# Shaping a helical minibinder for a pyridoxamine 5'-phosphate oxidase family protein

A glutamate near the end of a target helix is the most distinctive residue of this site, because the binder meets it with positive, negative and hydrophobic side chains all at once. The target is a pyridoxamine 5'-phosphate oxidase family protein from Bacteroidota, and the design is an 82-residue minibinder. All structures and outcomes here are computed from modelled interfaces, not measured.

Target sequence: MLGELNHDQIETLLHQELIGRIGCSANGITYVVPVTYAYDGRYIYSHSKEGKKIQMMRLNPIVCFEVDRMENMSSWKSVICHGKFEELHSNDRKLGLQKLINRMHEVETSETAMPRHAVADAHQNDAGPYKAIIFRIELKEKTGRFENR

Starting binder: DDDEEELDALLAALAALAAGGEEGDEDYQRRIRRVLRRFRRVVKRWKRRVKKNDHISDRRRALFIIQAYILLDTLLEDAKEQ

Predicted complex (target, then binder):
């Protein structure tokens, strides 16, 4: 059966997952990158080191966000959202950092699986301290699809 | 497993620190540094486990721990600027 997810199913997937993908574009270039996130019902919060995707989203904050769960080729759910990037500072940064840390605590107790794409980013940046960019994306338009056979 | 219980305790301590300690900048930073030192040891231990025995579950756990470590280090750096 192929179909569209309803509102509650969309919200469930967004709350359930830890890894999503951001699609961003600037100056004729398009990027799709995996990110770890926390969802609060309106925003996803995430972190990144300084780099190309952050520079692109600063230039063009109109982005998309995708999450999915694939049990197999005939059983999957996917949600795509349109949204707007916002880099966080001061108290908003504190709140975003808190949401991310709380999410990591939740995931540890539930043993949620992590996709291989997050491996490359984390592995390259495990040497010594750095200050992360904390940001959020307001999820405005959400659509979900599924297959279940 | 004792490593998983230690990780749970460290993540709970991190969450408490992130909820906001304004009990003086030096005391707050000291608590963060203590948790950070313990996290660093856990990171090293899990990296060794992955090198010794390359199981996918251990690899996933090590990357999760590194992400948590990065967020904790960010919390410390932010606290220094206040």
């Amino acid at each position: 059966m192929l179909g569209e997810l309803n509102h509650d199913q969309i919200e469930t997937l967004l709350h359930q997952e830890l890894i999503g993908r951001i699609g961003c574009s600037a100056n004729g270039i398009t990027y799709v990158v995996p990110v770890t996130y926390a969802y609060d019902g309106r925003y996803i919060y995430s972190h990144s080191k300084e780099g190309k995707k952050i520079q692109m989203m600063r230039l063009n904050p109109i982005v998309c966000f995708e999450v999915d769960r694939m049990e197999n080729m005939s059983s999957w759910k996917s949600v795509i959202c349109h949204g707007k990037f916002e880099e966080l500072h001061s108290n908003d940064r504190k709140l975003g950092l808190q949401k991310l840390i709380n999410r990591m605590h939740e995931v540890e107790t539930s043993e949620t699986a992590m996709p291989r794409h997050a491996v490359a980013d984390a592995h390259q940046n495990d040497a010594g301290p750095y200050k992360a960019i904390i940001f959020r994306i307001e999820l405005k338009e959400k659509t979900g699809r599924f297959e279940n056979r | 497993d004792d490593d998983e219980e230690e990780l749970d305790a460290l993540l709970a301590a991190l969450a408490a620190l992130a909820a906001g300690g304004e009990e003086g900048d030096e005391d707050y930073q000291r608590r963060i540094r203590r948790v950070l030192r313990r996290f660093r040891r856990v990171v090293k231990r899990w990296k060794r486990r992955v090198k010794k025995n390359d199981h996918i579950s251990d690899r996933r756990r090590a990357l999760f721990i590194i992400q948590a470590y990065i967020l904790l280090d960010t919390l410390l750096e932010d606290a220094k600027e206040q």

That glutamate is target Glu108. It forms a salt bridge with binder Arg61 and lies against binder Leu7, Asp8, Leu11 and Phe64. Binder helix 1 follows the target helix from Glu108 back to Gln98. Helix 3 covers a hydrophobic patch around target Leu97, Ile101 and Met104 and reaches the target loop from Pro129 to Ala132. Each round edits the running best, which at first is the starting design.

## Round 1: Ala18Tyr/Thr74Tyr

Ala18Tyr/Thr74Tyr scores far below the starting design and is dropped. Binder Ala18 originally rests on target Gln98 and Ile101, while binder Thr74 touches target Leu97 and hydrogen-bonds to the backbone of target Ala132. The variant cannot be placed reliably on the target. Crowding by the large rings is plausible, but neither swap can be blamed alone.

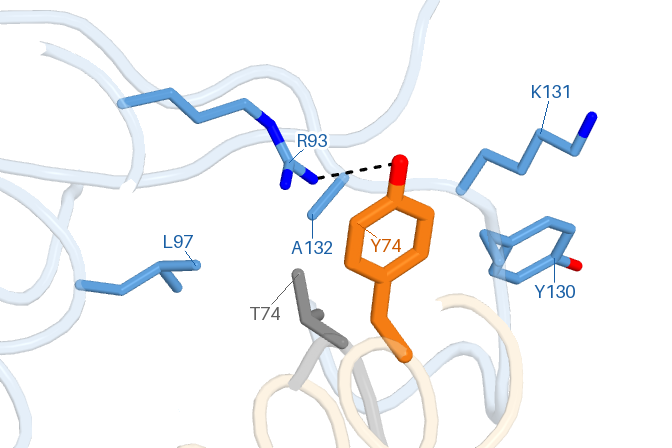
Thr74Tyr near target Leu97, Lys131 and Ala132, with the old side chain gray, the new one orange and target residues blue. These views use one predicted model apiece and draw its polar contacts as dashes; the text counts only contacts that most of the models share.

## Round 2: Glu81Phe

Glu81Phe leaves predicted affinity about the same and is not kept. On helix 3, binder Glu81 loses its salt bridge to target Lys131, and the phenylalanine finds no lasting partner. Elsewhere, binder Ala12 comes against target His105. The bridge seems dispensable, perhaps because binder Asp78 also pairs with that lysine.

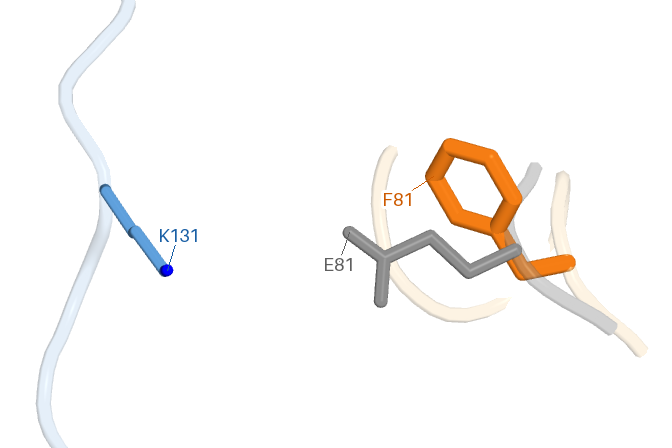
Glu81Phe beside target Lys131.

## Round 3: Ala18Gln

Ala18Gln gives a poorer predicted binder and is discarded. The alanine's methyl group, on helix 1, fits against target Gln98 and Ile101, whereas the glutamine variant has no trustworthy bound arrangement. Both larger replacements tried here accompany an uncertain placement, which suggests that space is tight.

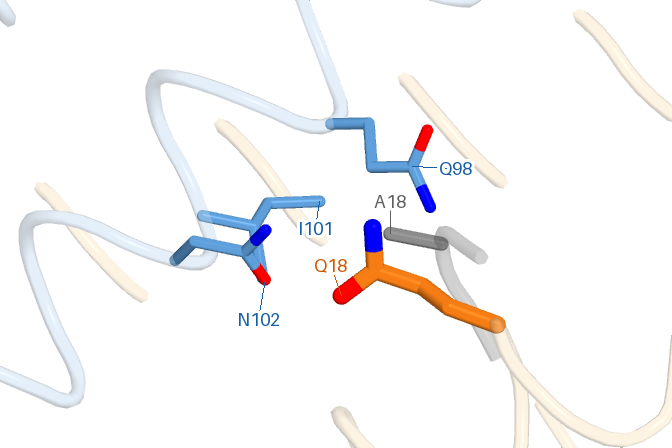
Ala18Gln with target Gln98, Ile101 and Asn102.

## Round 4: Gln67Arg

With Gln67Arg, predicted affinity is lower, so glutamine stays. Binder Gln67, on helix 3, hydrogen-bonds to target His47 and leans on target Met104. Arginine gives up both to touch and hydrogen-bond with target Thr36. A long, charged side chain may be ill suited to this partly hydrophobic spot.

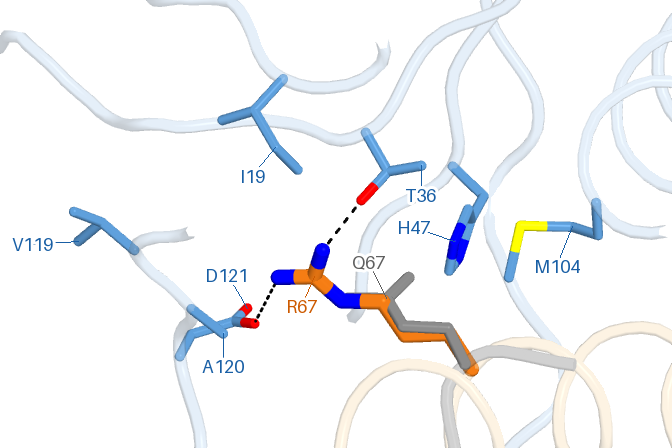
Gln67Arg among target Thr36, His47 and Met104.

## Round 5: Leu14Val/Ile66Gly

Leu14Val/Ile66Gly scores about level with the running best and is set aside. On helix 1, the shorter valine still reaches target Ile101. Binder position 66, on helix 3, has no consistent target contact before or after. Glycine generally destabilizes helices, but no net cost shows in this pair.

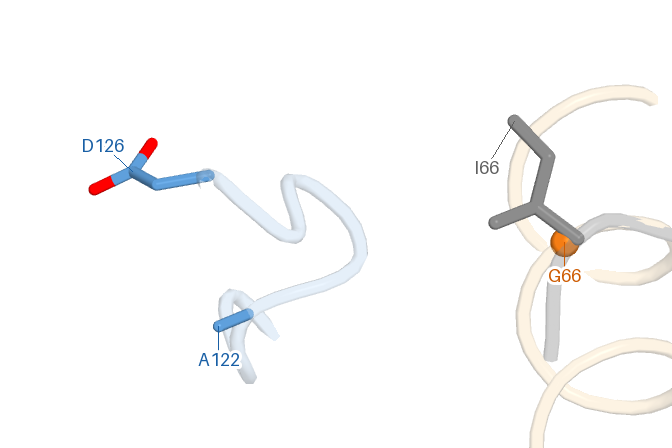
Ile66Gly with target Ala122 and Asp126.

## Round 6: Glu81Asp

Glu81Asp makes no appreciable difference in silico and is not adopted. The shorter acid preserves the salt bridge with target Lys131, and binder Glu77 now also touches that lysine. Since keeping and removing the bridge score alike, binder position 81 appears tolerant.

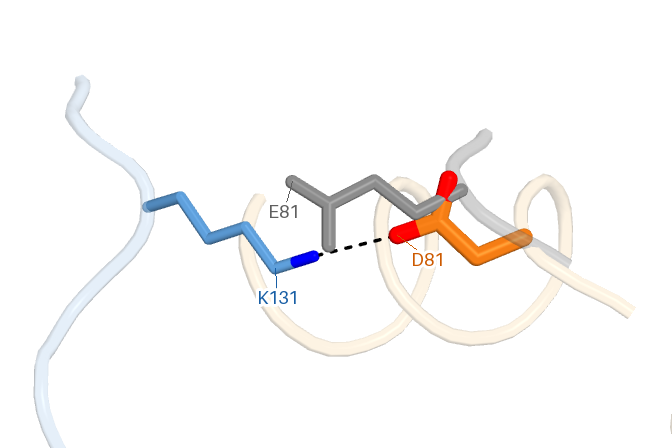
Glu81Asp next to target Lys131.

## Round 7: Ala15Phe

Predicted affinity holds roughly steady with Ala15Phe, and the starting design remains the running best. Binder Ala15, on helix 1, only grazes target Ile101, Asn102 and His105. Phenylalanine lies across target Ile101, Met104, His105 and Glu108, and binder Leu72 and Leu75 also reach Ile101.

However, binder Leu7, Leu11 and Leu14 lose their respective contacts with target Glu108, His105 and Ile101. The ring seems to gain its packing at its neighbors' expense.

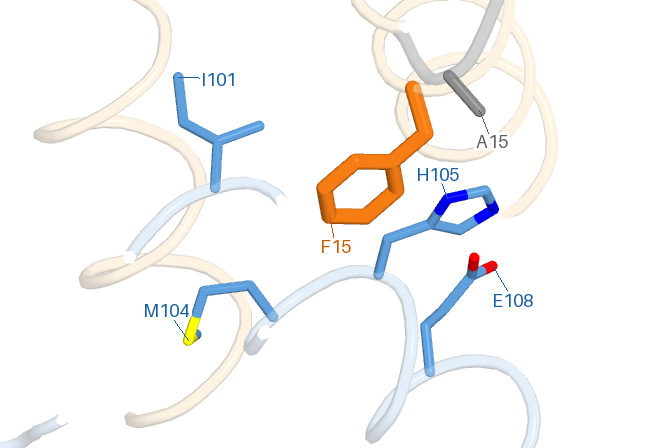
Ala15Phe with target Ile101, Met104, His105 and Glu108, the old binder superimposed on the new pose.

## Round 8: Leu63Gln/Ile66Glu

Leu63Gln/Ile66Glu outperforms the starting design in silico and becomes the running best. On helix 3, binder Leu63 only skims target Val119 and His123, whereas glutamine settles against target Ala118. Binder position 66 goes from no regular contact to brushing target Asn125.

Binder Ala12, Arg61 and Phe64 gain contacts with target His105, Met114 and Pro115 respectively, and the close approach of like charges between binder Asp8 and target Glu108 disappears. Polar side chains may suit this loop-facing edge better than underused hydrophobic ones, although the contributions of the two swaps cannot be separated.

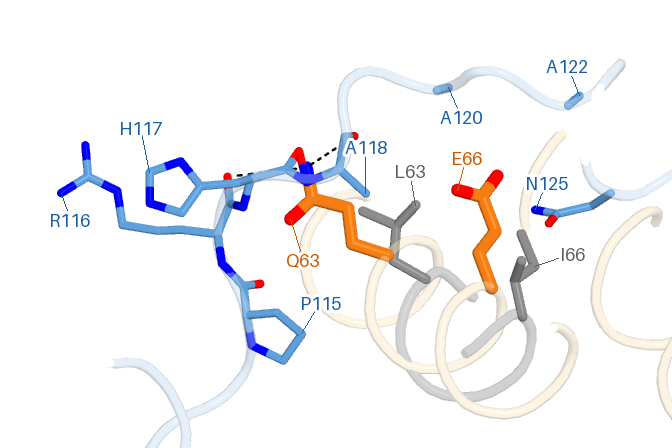
Leu63Gln/Ile66Glu along the target loop containing Pro115, Ala118 and Asn125.

## Round 9: Asp73Tyr

Asp73Tyr yields a better predicted binder and is carried forward with Gln63 and Glu66. On helix 3, the aspartate rests against target Pro129, while tyrosine extends along target Pro129, Tyr130 and Lys131. Aromatic rings pair well with proline and the hydrocarbon stem of lysine, so broader coverage of this loop probably explains the gain.

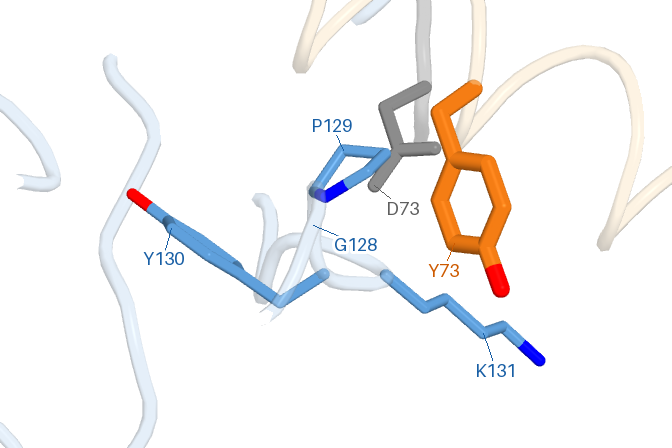
Asp73Tyr beside target Pro129, Tyr130 and Lys131.

## Round 10: Ala15Phe

On this background, Ala15Phe scores below the running best and is rejected. The ring again replaces alanine's glancing contacts with packing on target Ile101, Met104, His105 and Glu108, and binder Leu7, Leu11 and Leu14 again lose contacts. This time binder Glu66 also comes close to target Asp126. That repulsion, impossible with the earlier isoleucine, may turn an even trade into a loss.

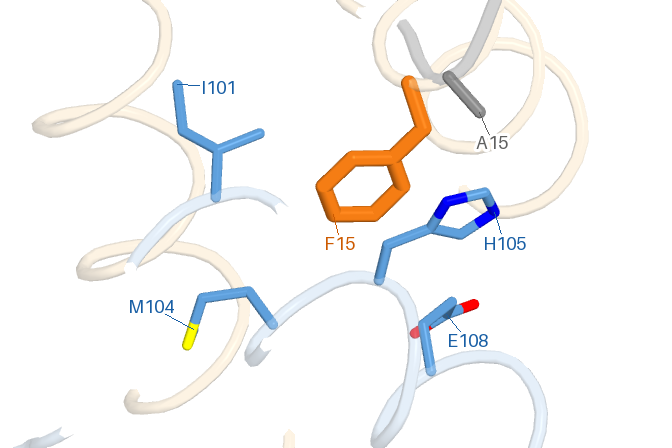
Ala15Phe facing target Ile101, Met104, His105 and Glu108, with the old binder overlaid on the new pose.

## Round 11: Leu7Lys/Tyr73Leu

Leu7Lys/Tyr73Leu underperforms in silico and is not kept. On helix 1, lysine exchanges leucine's packing against target Glu108 for a salt bridge, but binder Asp8 moves back toward that glutamate. Leucine at binder position 73 scarcely reaches target Gly128 and Tyr130, giving up the tyrosine's coverage of the loop. Binder Leu11, Phe64 and Tyr69 also lose contacts. The missing ring is a likely cause given round 9, though the lysine may contribute.

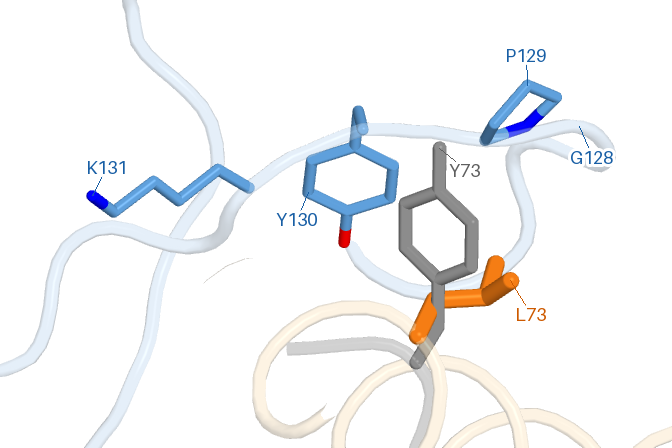
Tyr73Leu with target Gly128, Pro129, Tyr130 and Lys131.

## Round 12: Gln67Val

Gln67Val roughly ties with the running best in silico, and glutamine is retained. Valine cannot make the hydrogen bond to target His47, but it nestles among target Thr36, His47, Met104 and Val119, while binder Ile70 gains contact with target Pro129. Compact hydrophobic packing apparently compensates for the lost bond in a way that arginine does not.

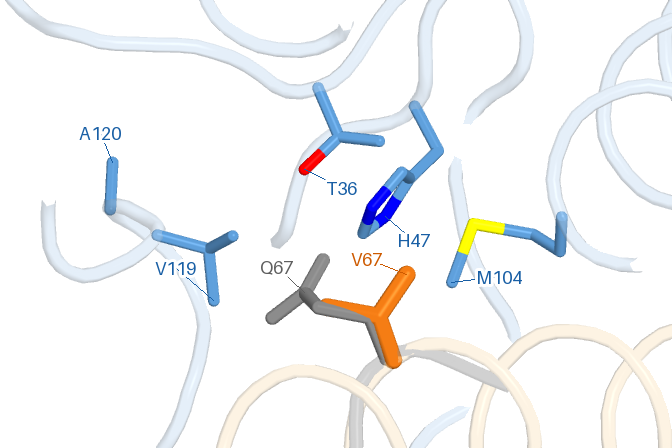
Gln67Val among target Thr36, His47, Met104 and Val119.

## Round 13: Ala15Tyr/Gln67Thr

Predicted affinity is lower for Ala15Tyr/Gln67Thr, and both swaps are dropped. Tyrosine makes firmer contact with target His105 than alanine does, but binder Leu7 parts from target Glu108 and binder Leu11 from target His105. Threonine keeps glutamine's contact with target Met104 without the bond to target His47 or valine's wider packing. Either change could account for the result.

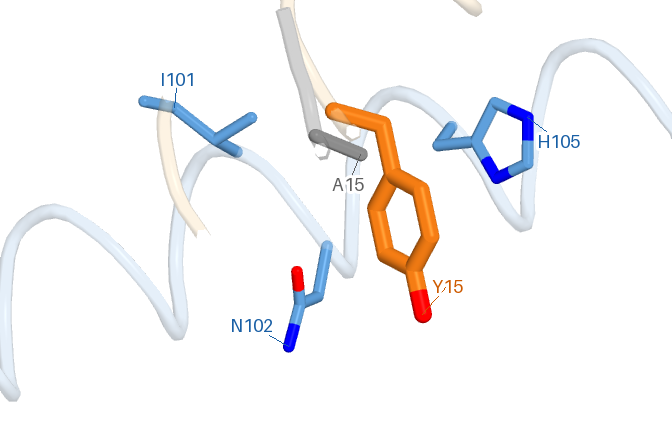
Ala15Tyr near target Ile101, Asn102 and His105.

## Round 14: Ala19Thr

Ala19Thr scores much the same as the running best and is left out. At this helix 1 position, alanine and threonine both make only marginal contact with target Gln98. The added hydroxyl and methyl groups seem too peripheral to matter.

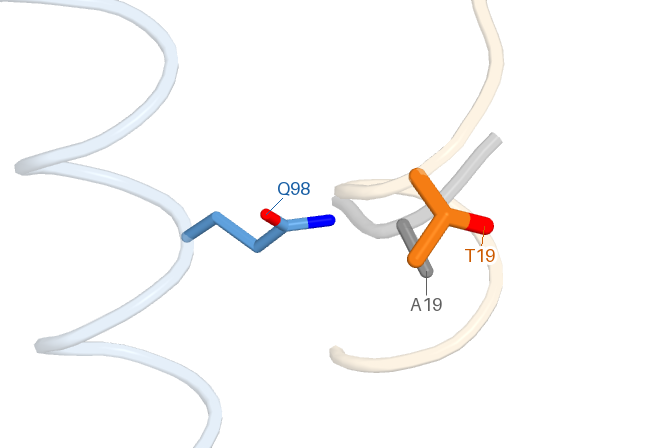
Ala19Thr beside target Gln98.

## Round 15: Asp8Thr/Gln67Val

Asp8Thr/Gln67Val is a comparable predicted binder and is not adopted. Binder Asp8, on helix 1, lightly touches target His105, Glu108 and Thr109, whereas threonine hydrogen-bonds to Glu108. Valine again trades the bond to target His47 for wider packing. Removing the acid may offer little because the running best already avoids its close approach to target Glu108.

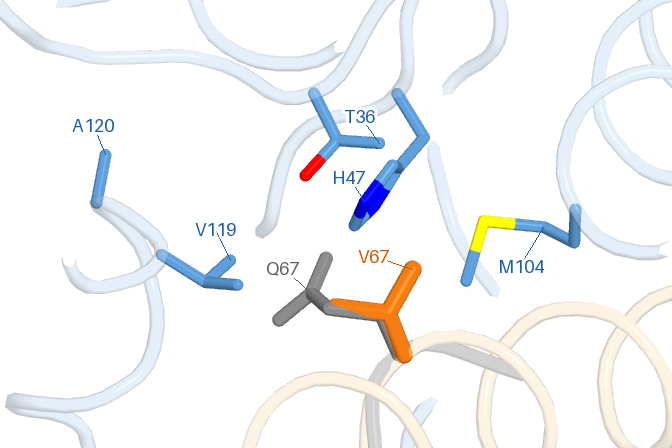
Gln67Val with target Thr36, His47, Met104 and Val119.

## Round 16: Ala15Phe/Gln63Arg

Ala15Phe/Gln63Arg underperforms the running best in silico and is discarded. Phenylalanine once more spreads over the target helix while binder Leu7, Leu11 and Leu14 lose contacts. Arginine abandons glutamine's seat on target Ala118 and merely skirts the target loop from Val119 to His123. Binder Gln67 gains a hydrogen bond to target Thr36, but binder Asp8 nears target Glu108 again. Ala15Phe alone already scores lower on this background, so the arginine's effect is uncertain.

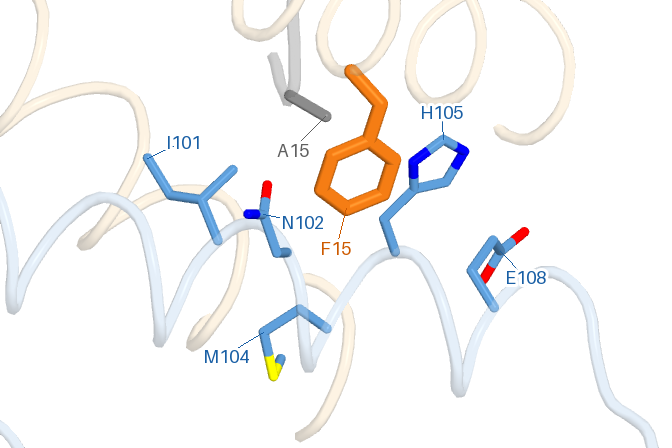
Ala15Phe alongside target Ile101, Met104, His105 and Glu108.

## Round 17: Ala12Asn

With Ala12Asn, predicted affinity is essentially unchanged, and alanine stays. Asparagine turns a faint helix 1 contact with target His105 into packing, and binder Arg60 picks up target Ala118. These added contacts bring no evident benefit, for reasons the structure leaves unclear.

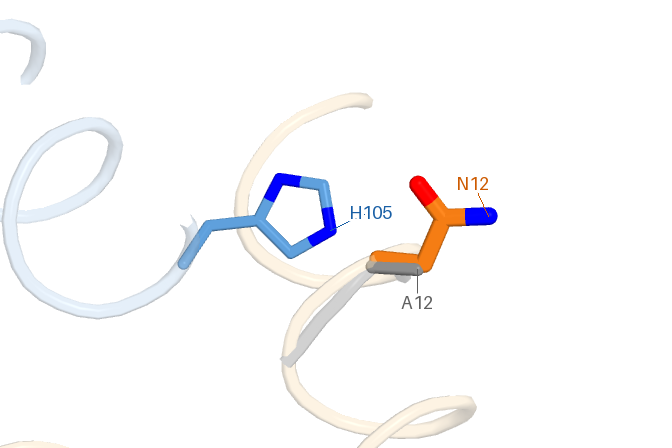
Ala12Asn next to target His105.

## Round 18: Ala15Lys/Leu71Gln

Ala15Lys/Leu71Gln is a far poorer predicted binder and is rejected. Binder Leu71, on helix 3, sits among target His47, Leu97, Leu100, Ile101 and Met104, while binder Ala15 lies at the edge of that patch. The variant has no dependable placement from which to read new contacts. A polar amide in this hydrophobic center is probably costly, but the long, charged lysine could also be responsible.

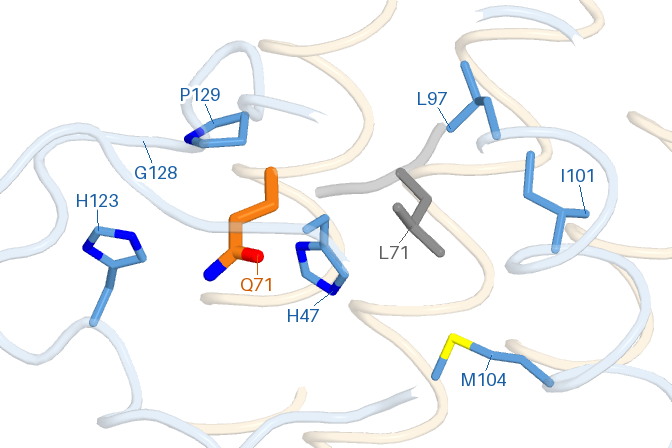
Leu71Gln among target His47, Leu97, Ile101 and Met104, with the variant superimposed on the earlier design's pose.

## Round 19: Arg61Tyr/Thr74Val

Arg61Tyr/Thr74Val scores far below the running best, and neither helix 3 swap is kept. Tyrosine preserves arginine's contact with target Met114 but loses the salt bridge to target Glu108. Valine, similar in shape to threonine, touches target Leu97 and Ala132 but lacks the hydroxyl that bonds to the Ala132 backbone. Binder Tyr69 also leaves target Pro129, and binder Tyr73 and Glu77 leave target Lys131. One or both polar links probably help hold helix 3 in position.

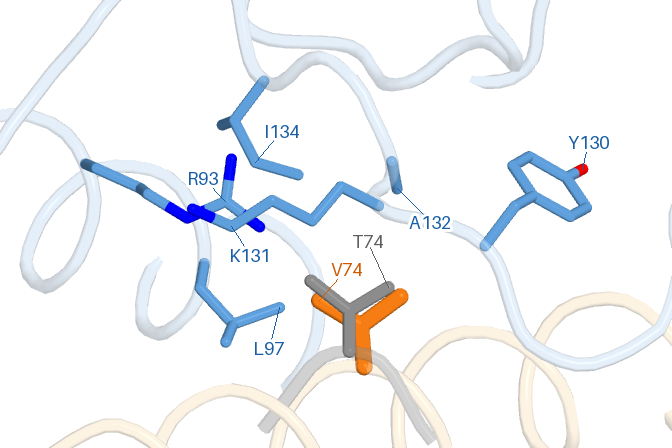
Thr74Val near target Leu97, Lys131 and Ala132.

## The overall best design

The best design comes from round 9 and carries Leu63Gln/Ile66Glu/Asp73Tyr. It scores far above the starting design, and its interface is modelled with confidence.

Final binder: DDDEEELDALLAALAALAAGGEEGDEDYQRRIRRVLRRFRRVVKRWKRRVKKNDHISDRRRAQFIEQAYILLYTLLEDAKEQ

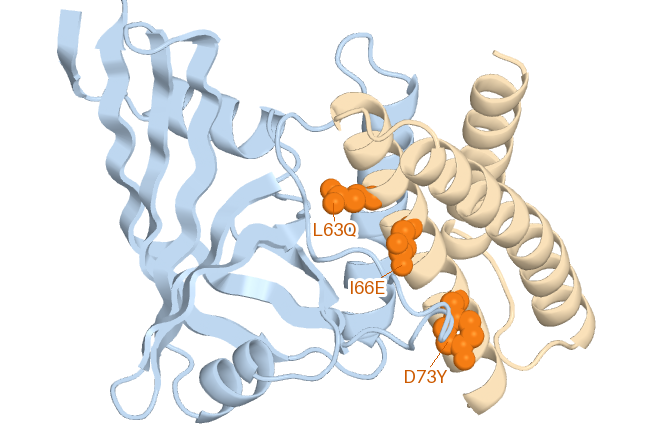
The whole final complex, with the target pale blue, the binder pale orange and side chains that differ from the start as orange spheres.

## What this target wants from a binder

The predictions favor a hydrophobic center on helix 3 with polar anchors on either side. Binder Phe64 and Leu71 cover the patch around target Met104, binder Arg61 pairs with target Glu108, and binder Thr74 bonds to the backbone of target Ala132. Binder Asp78 adds salt bridges to target Arg93 and Lys131. Support for these positions comes from modelled contacts and, for some, paired swaps, so their individual weights are unknown.

Along the target loops, the predictions favor tyrosine at binder position 73, the only single swap to score higher, and the polar pair Gln63 and Glu66. Binder position 67 accepts either hydrogen-bonding glutamine or compact valine, while positions 12, 19 and 81 tolerate the swaps tried.

On helix 1, the models favor small residues at positions 15 and 18, which seem to let binder Leu7, Leu11 and Leu14 lie against the target. They argue against bulk at those two alanines, against arginine at position 67, and against combinations that make position 71 polar or remove the anchors at positions 61 and 74.